How does a small protein grip a surface that combines a strand's backbone, greasy helical side chains and scattered acids? Backbone groups need hydrogen-bond partners, nonpolar groups need shelter from water, and charges need compatible neighbours. The site belongs to UPF0235 protein C3F15_03840 from Acidobacteriota, possibly one domain of it, and the binder is a 94-residue minibinder. Every structure and effect described here is computed, and none comes from a binding measurement.

Target sequence: MAVADGVQLQLRVKPGGRADRLVGPHDGALKLEVRAAPERGRANEAVIRLLAGVLGVGRSQVAVIAGTTGRDKVVSVSGLSAVDVARRLEAEGIPAAARG

Starting binder: SRRLRRRVRRAFERAMRGPDDTLNFFQLRDGSIFILIFERVGDTIIIRAFEQTPEGFREIIRFTLDNPTPEEYREAERRFLEALEEILRRRRRR

Predicted complex (target, then binder):
Amino acid sequence: MAVADGVQLQLRVKPGGRADRLVGPHDGALKLEVRAAPERGRANEAVIRLLAGVLGVGRSQVAVIAGTTGRDKVVSVSGLSAVDVARRLEAEGIPAAARG
Amino acid sequence: SRRLRRRVRRAFERAMRGPDDTLNFFQLRDGSIFILIFERVGDTIIIRAFEQTPEGFREIIRFTLDNPTPEEYREAERRFLEALEEILRRRRRR
Repeated sequence: MAVADGVQLQLRVKPGGRADRLVGPHDGALKLEVRAAPERGRANEAVIRLLAGVLGVGRSQVAVIAGTTGRDKVVSVSGLSAVDVARRLEAEGIPAAARG
Repeated sequence: SRRLRRRVRRAFERAMRGPDDTLNFFQLRDGSIFILIFERVGDTIIIRAFEQTPEGFREIIRFTLDNPTPEEYREAERRFLEALEEILRRRRRR
């Protein structure tokens, strides 16, 4: 299928953490924590698995397209609109507005 | 804020580089989430901003640019930042 409308997200990824989880917004990016070590693409595989699970899409619909060796990464999500991606991320872990 | 302006400008730059939609998350000083979405439909760019509310994300800014020149795109960025700063100024007074 020619998916013309992939959605790109900027990520800030903390590898070697205690859990695979969404942390929250970070100045334009979404901060994630993954247990996987940064080496040999393990963090990228964990990021893909985490996001696919949260978004309810197949792992083939999530790809790391930039920053493969750094903490600042860009992923592409296919098969959902940007609004749909945002809503699913909110429902699954991004905090609701307004606490001090 | 100068930091927020720089981050928003980077989002505008990224959106110009490719044909894909982009989704950007910012946390404001009050802890709330601001979302900036660029949607690409052919030669049209739709720039949408959402604020987080207890009921979900609410759209607060929408610009539609039909096949913009680089100059028109830069003006849209400037106008977007002005609109955003006004919204943030109002929130500080609540």

In the starting model, the binder's first strand pairs with the target's backbone around G6 and Q8, while its sheet covers the target helix running through A82 to E90. Mutations are always in the binder. Each mutant is made from and compared with the template, the best design so far.

What does F26->L + Q52->E do? Binder F26 rests against target D27 and G28, while Q52 grazes target E90, I94 and A96.

Prediction: The mutant ranks lower. L26 has no lasting contact, E52 meets target A96, and binder F25 loses its backbone hydrogen bond to target G28. A loosened strand or an acid near target E90 could be responsible.

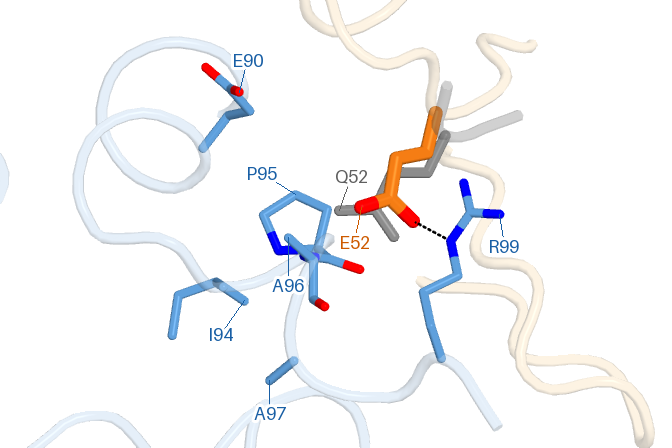
Q52->E near target E90, I94 and A96, with the old side chain gray, the new one orange and target residues blue. Dashes in these pictures mark polar contacts in a single prediction; some don't hold up in repeat predictions, and the text doesn't count them.

How does R14->S + Q52->F + F57->N fare? Binder R14 hydrogen-bonds to target Q10, Q52 brushes target E90, I94 and A96, and F57 lies on target A86 and E90.

Prediction: The modelled interaction gets much weaker. S14 loses touch with the target and N57 keeps only target E90. F52 reaches target E90 and I94, but binder I33 leaves I94. The new ring apparently cannot offset these losses.

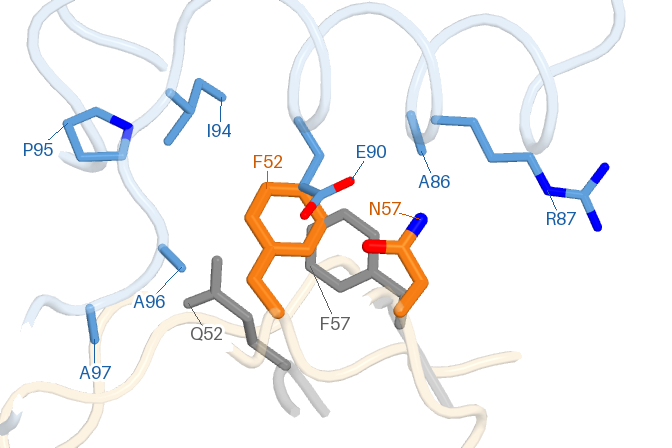
Q52->F and F57->N beside target A86, E90 and I94.

What follows from G18->S + D20->L? Both sit in a binder loop, where G18 makes no stable contact and D20 hydrogen-bonds to target Q8.

Prediction: This is a better predicted binder and becomes the template. S18 takes over the hydrogen bond to target Q8, L20 spreads across target A4, D5, G6 and Q8, and binder T22 also meets Q8. The pair probably helps by covering more surface while keeping a polar partner for that glutamine.

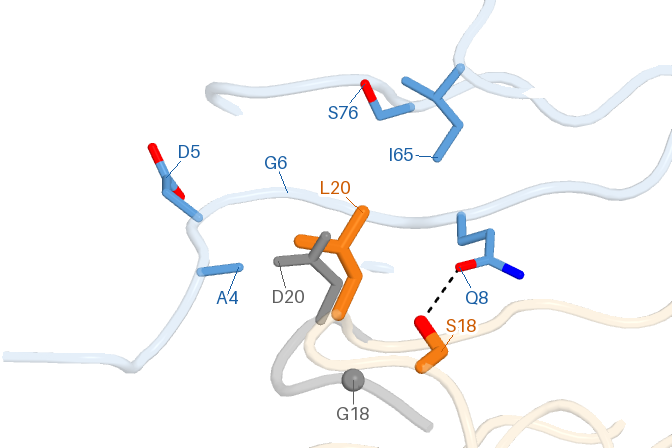
G18->S and D20->L with target A4, D5, G6 and Q8.

What happens with F25->Q + E39->M? Binder F25 sits among target P25, L30, L89 and I94, its backbone bonded to target G28. Binder E39 only skims target V83.

Prediction: The mutant badly underperforms in silico, and no reliable placement emerges. Putting a polar amide into that nonpolar cluster is the likelier cause, although M39 is not tested alone.

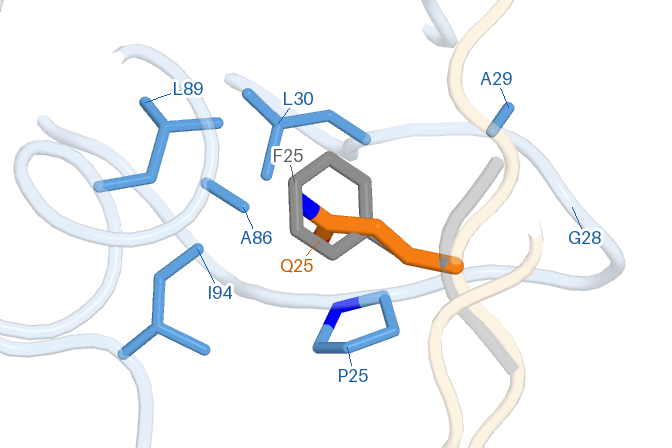
F25->Q amid target P25, L30, L89 and I94.

Where does T22->L + Q27->M rank? On the binder's first strand, T22 touches target Q8 and Q27 touches target P25.

Prediction: It ranks below the template. Both greasier side chains keep the same partners, so the contacts do not explain the decline.

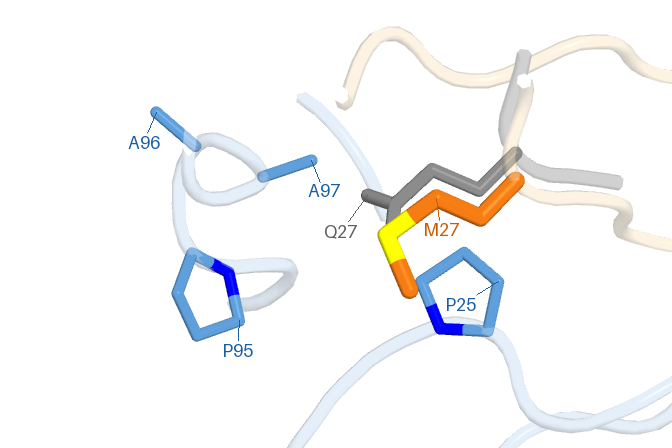
Q27->M near target P25 and A96.

What is the effect of R14->Y + R48->K + F57->E? Binder R14 leans on target Q10, R48 grazes target V83, and F57 covers target E90.

Prediction: This is expected to be a far weaker binder. Y14 hydrogen-bonds to target Q8 and touches V74, binder N24 gains a hydrogen bond to target Q10, and K48 changes little. E57, however, sets a negative charge beside target E90, and that repulsion plausibly outweighs the gains.

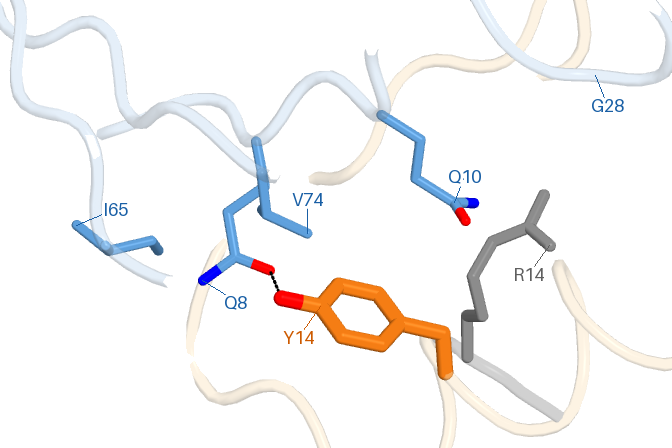
R14->Y with target Q8, Q10 and V74.

How does L20->F + L23->V + F25->L compare? Binder L20 covers target A4, D5, G6 and Q8, L23 nestles against target L9, V85 and A86, and F25 occupies the nonpolar cluster.

Prediction: It is a poorer predicted binder. F20 keeps only target D5 and Q8, V23 trades target V85 and A86 for A82, and L25 retains just target P25 from the cluster. Binder D21 also loses its backbone bond to target G6. The smaller side chains at 23 and 25 probably leave space unfilled.

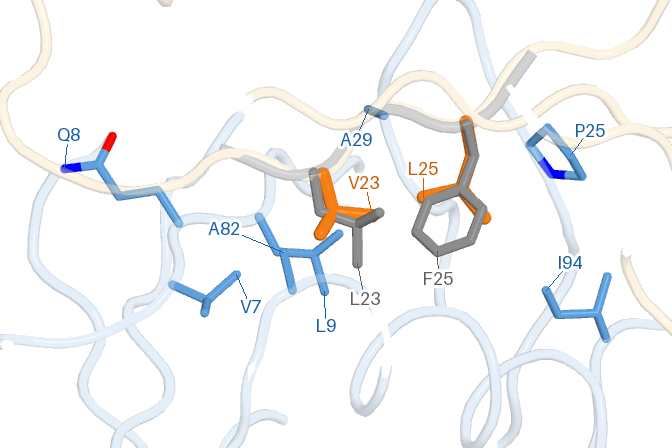
L23->V and F25->L with target L9, P25, A82 and I94.

What comes of R14->N + G42->M? Binder R14 contacts target Q10, while the loop residue G42 has no regular partner.

Prediction: The ranking is essentially unchanged, and the template stays. N14 hardly reaches target Q10, and M42 finds target M1. Either the arginine contributes little or the new contact offsets its loss.

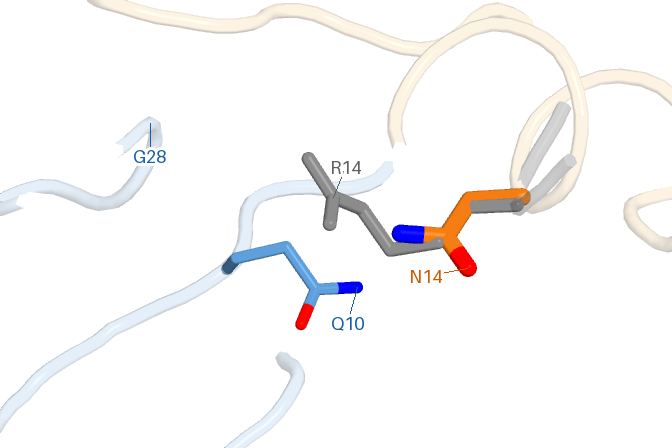
R14->N beside target Q10 and G28.

What does R7->Q + L20->D bring? Binder R7 forms a salt bridge with target D27, and L20 lies over target A4, D5, G6 and Q8.

Prediction: The modelled interaction gets weaker. Q7 keeps a hydrogen bond to target D27 but no charge pairing. D20 bonds to target Q8 and gives up A4 and D5, while binder S18 and T22 lose their contacts with Q8. The short aspartate may displace the serine's bond instead of adding to it.

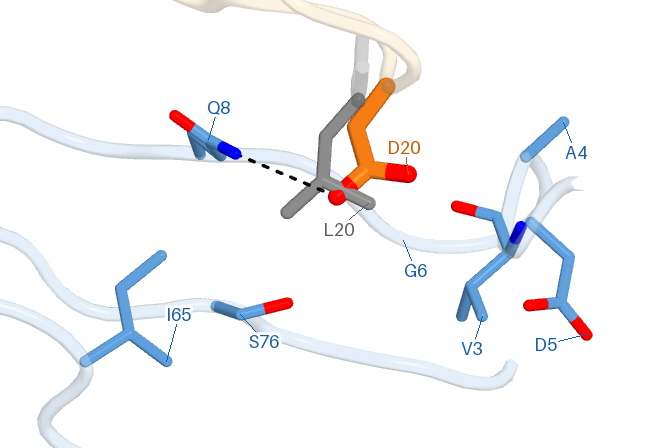
L20->D with target A4, D5, G6 and Q8.

How does D21->Q + F25->Y turn out? Binder D21 pairs through its backbone with target G6 and Q8 and touches V7, while F25 fills the nonpolar cluster.

Prediction: The mutant ranks about level with the template and is not carried forward. Q21 preserves the pairing and adds a hydrogen bond to the backbone of target A82. Y25 keeps target P25, L89 and I94, exchanging L30 for L9. An aromatic ring seems to serve here with or without a hydroxyl.

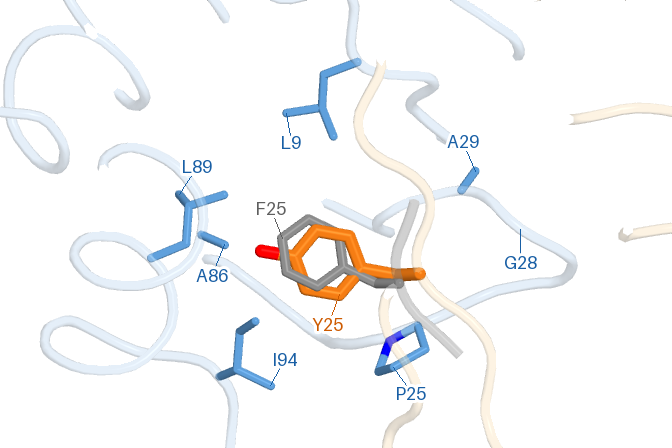
F25->Y among target L9, P25, L89 and I94.

What results from Q27->T + I37->F + Q52->Y? Binder Q27 meets target P25, I37 rests on target A82 and V83, and Q52 brushes target E90.

Prediction: The mutant ranks far lower, and its position on the target is too uncertain to assign contacts. Two added rings might crowd the target helix, but no single mutation can be blamed.

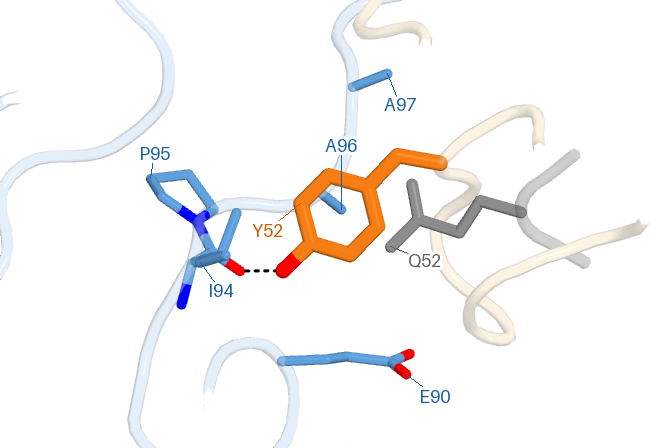
Q52->Y near target E90, I94 and A96.

And D21->I + Q27->D + R94->Q? Binder D21 pairs with target G6 and Q8, Q27 touches target P25, and R94 has no persistent contact.

Prediction: This is a much poorer predicted binder. I21 maintains the pairing and Q94 stays out of contact. Binder D27 keeps target P25 but sits near the like charge of target D27. That may cost something in this combination, though the contacts do not settle why the drop is so large.

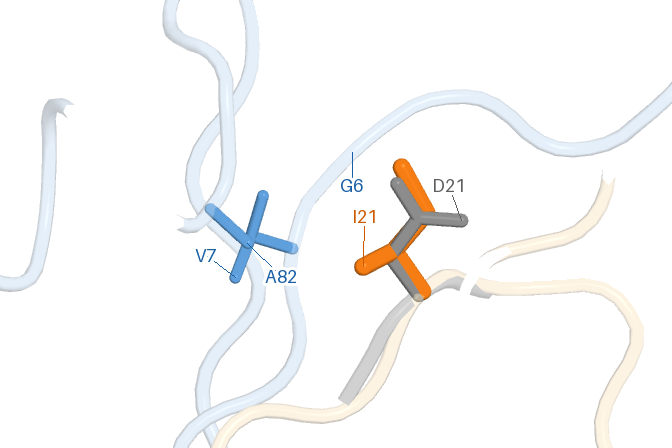
D21->I beside target G6, V7 and A82.

How does L20->W + L23->V perform? Binder L20 spans target A4, D5, G6 and Q8, and L23 reaches target L9, V85 and A86.

Prediction: It underperforms in silico. W20 keeps its predecessor's partners and adds target S76. V23 touches target V7, L9 and A82 but again misses V85 and A86, even as binder I35 picks up A86. The recurring loss suggests that valine is too short here.

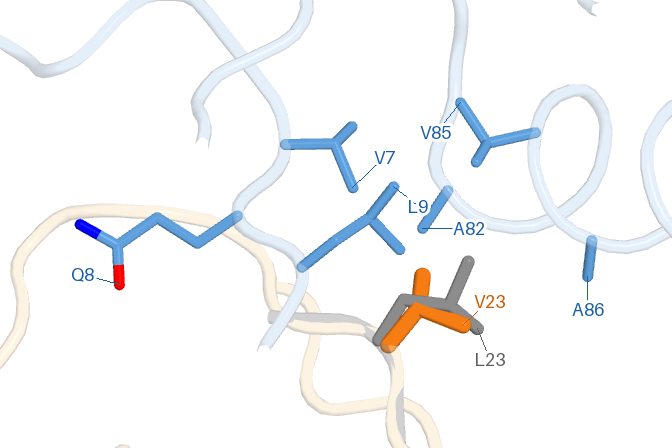
L23->V with target L9, A82, V85 and A86.

What about F50->M + F57->V? These binder rings lie against target V83 and E90, respectively.

Prediction: The mutant is expected to be a weaker binder. M50 only grazes target V83, and V57 touches target R87 and E90. Binder L23, I35 and Q52 gain contacts with the helix, but these apparently do not replace the broad aromatic faces.

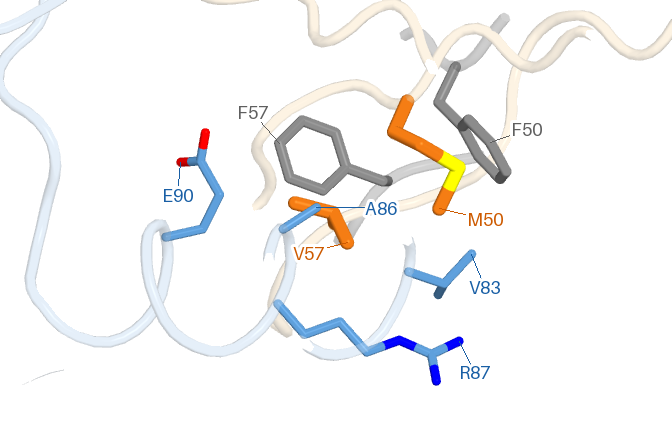
F50->M and F57->V along target V83, A86, R87 and E90.

What changes with P19->D + L20->W + F57->R? Binder P19 touches target A4, L20 covers target A4, D5, G6 and Q8, and F57 lies on target E90.

Prediction: The modelled interaction weakens sharply. D19 scarcely meets target A4, and W20 shifts from A4 toward target V7 and S76. R57 forms a salt bridge with target E90 but approaches the positive target R87. With both charges on that helix, a neutral ring may fit better than either sign, though losing proline could also unsettle the loop.

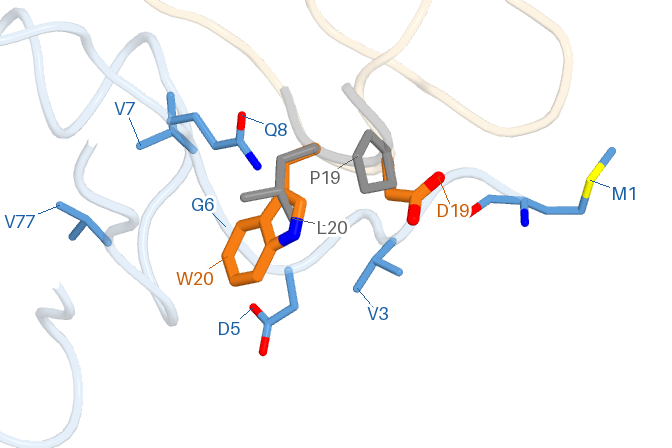
P19->D and L20->W near target D5, G6, V7 and Q8.

Where does R7->Y + I37->L land? Binder R7 makes the salt bridge to target D27, and I37 contacts target A82 and V83.

Prediction: It performs about the same in silico, so the template is retained. Y7 rests on target D27 without a salt bridge, and L37 keeps only target A82. Gains elsewhere, including a hydrogen bond from binder R14 to target Q10, may compensate.

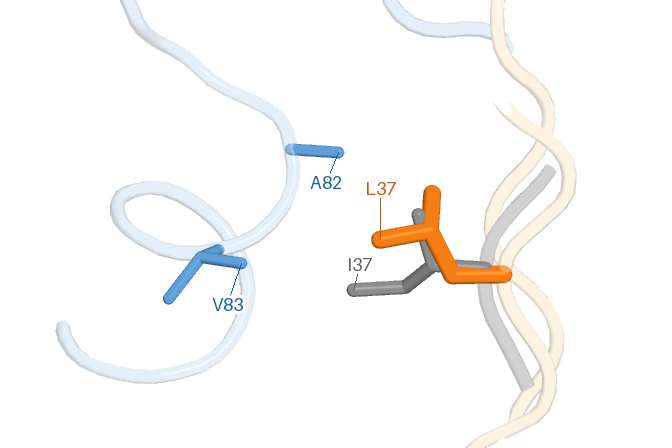
I37->L against target A82 and V83.

What does R14->F + Q27->D produce? Binder R14 touches target Q10, and Q27 touches target P25.

Prediction: The mutant outperforms the template in silico and replaces it. F14 lies across target Q8, L9, Q10 and V74, while binder D27 keeps target P25. The ring's broad coverage of the target sheet is the likelier benefit, although neither mutation is isolated. Q27->D also appeared in a much lower-ranked mutant, so its company evidently matters.

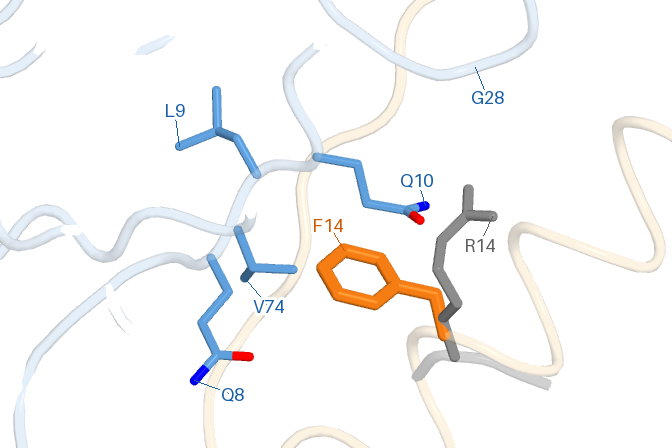
R14->F over target Q8, L9, Q10 and V74.

How does L20->E + F26->I + Q52->R fare? Binder L20 contacts target A4, G6 and Q8, and F26 touches target G28. Binder Q52 now hydrogen-bonds to target E90 and the backbone of P95.

Prediction: This is expected to be a stronger binder and becomes the template. E20 hydrogen-bonds to target Q8 and S76, a span aspartate did not achieve, and R52 bonds to the backbone of target I94. Binder R10 and D27 gain bonds to the backbone of target D27 and G28, respectively. These polar links plausibly outweigh the losses: I26 makes no lasting contact, binder R3 loses a salt bridge to target D27, and binder F25 leaves target L89.

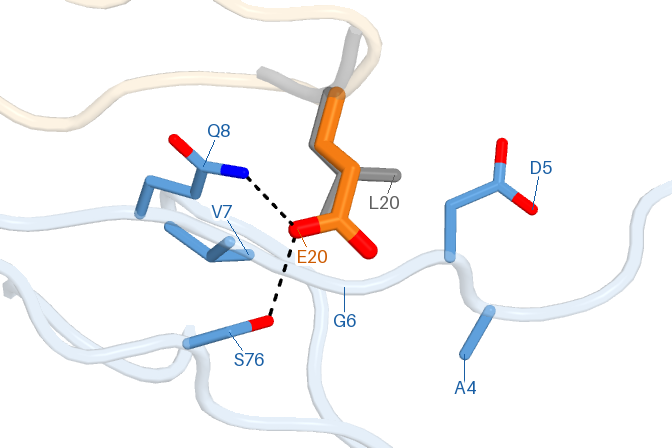
L20->E with target G6, Q8 and S76.

That mutant is the best overall, ranking far above the start with a confidently modelled interface. It carries R14->F + G18->S + D20->E + F26->I + Q27->D + Q52->R.

Final binder: SRRLRRRVRRAFEFAMRSPEDTLNFIDLRDGSIFILIFERVGDTIIIRAFERTPEGFREIIRFTLDNPTPEEYREAERRFLEALEEILRRRRRR

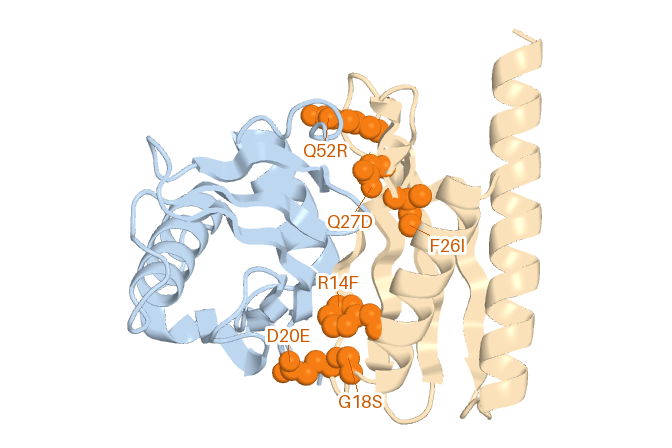
The whole final complex, with the target pale blue, the binder pale orange and side chains that differ from the start as orange spheres.

The predictions favor a binder that pairs its backbone at 21 and 23 with target G6 and Q8, then covers the nonpolar surface alongside. That means leucine at binder 23 for target L9, V85 and A86, an aromatic ring at 25 for target P25 and I94, an aliphatic side chain at 37 for target A82, and phenylalanine at 57 over target A86 and E90.

Around this core, they favor phenylalanine at binder 14 across the target sheet, serine at 18 and glutamate at 20 for target Q8 and S76, and arginine at 52 for the backbone of target I94. Binder R7 and R10 complement target D27, though R7 appears replaceable. Since mutations always come in groups, each preference is an inference. The models argue against valine at binder 23, a smaller or polar nonaromatic side chain at 25, bulky rings at 20, and trading the ring at 57 for a small or charged residue.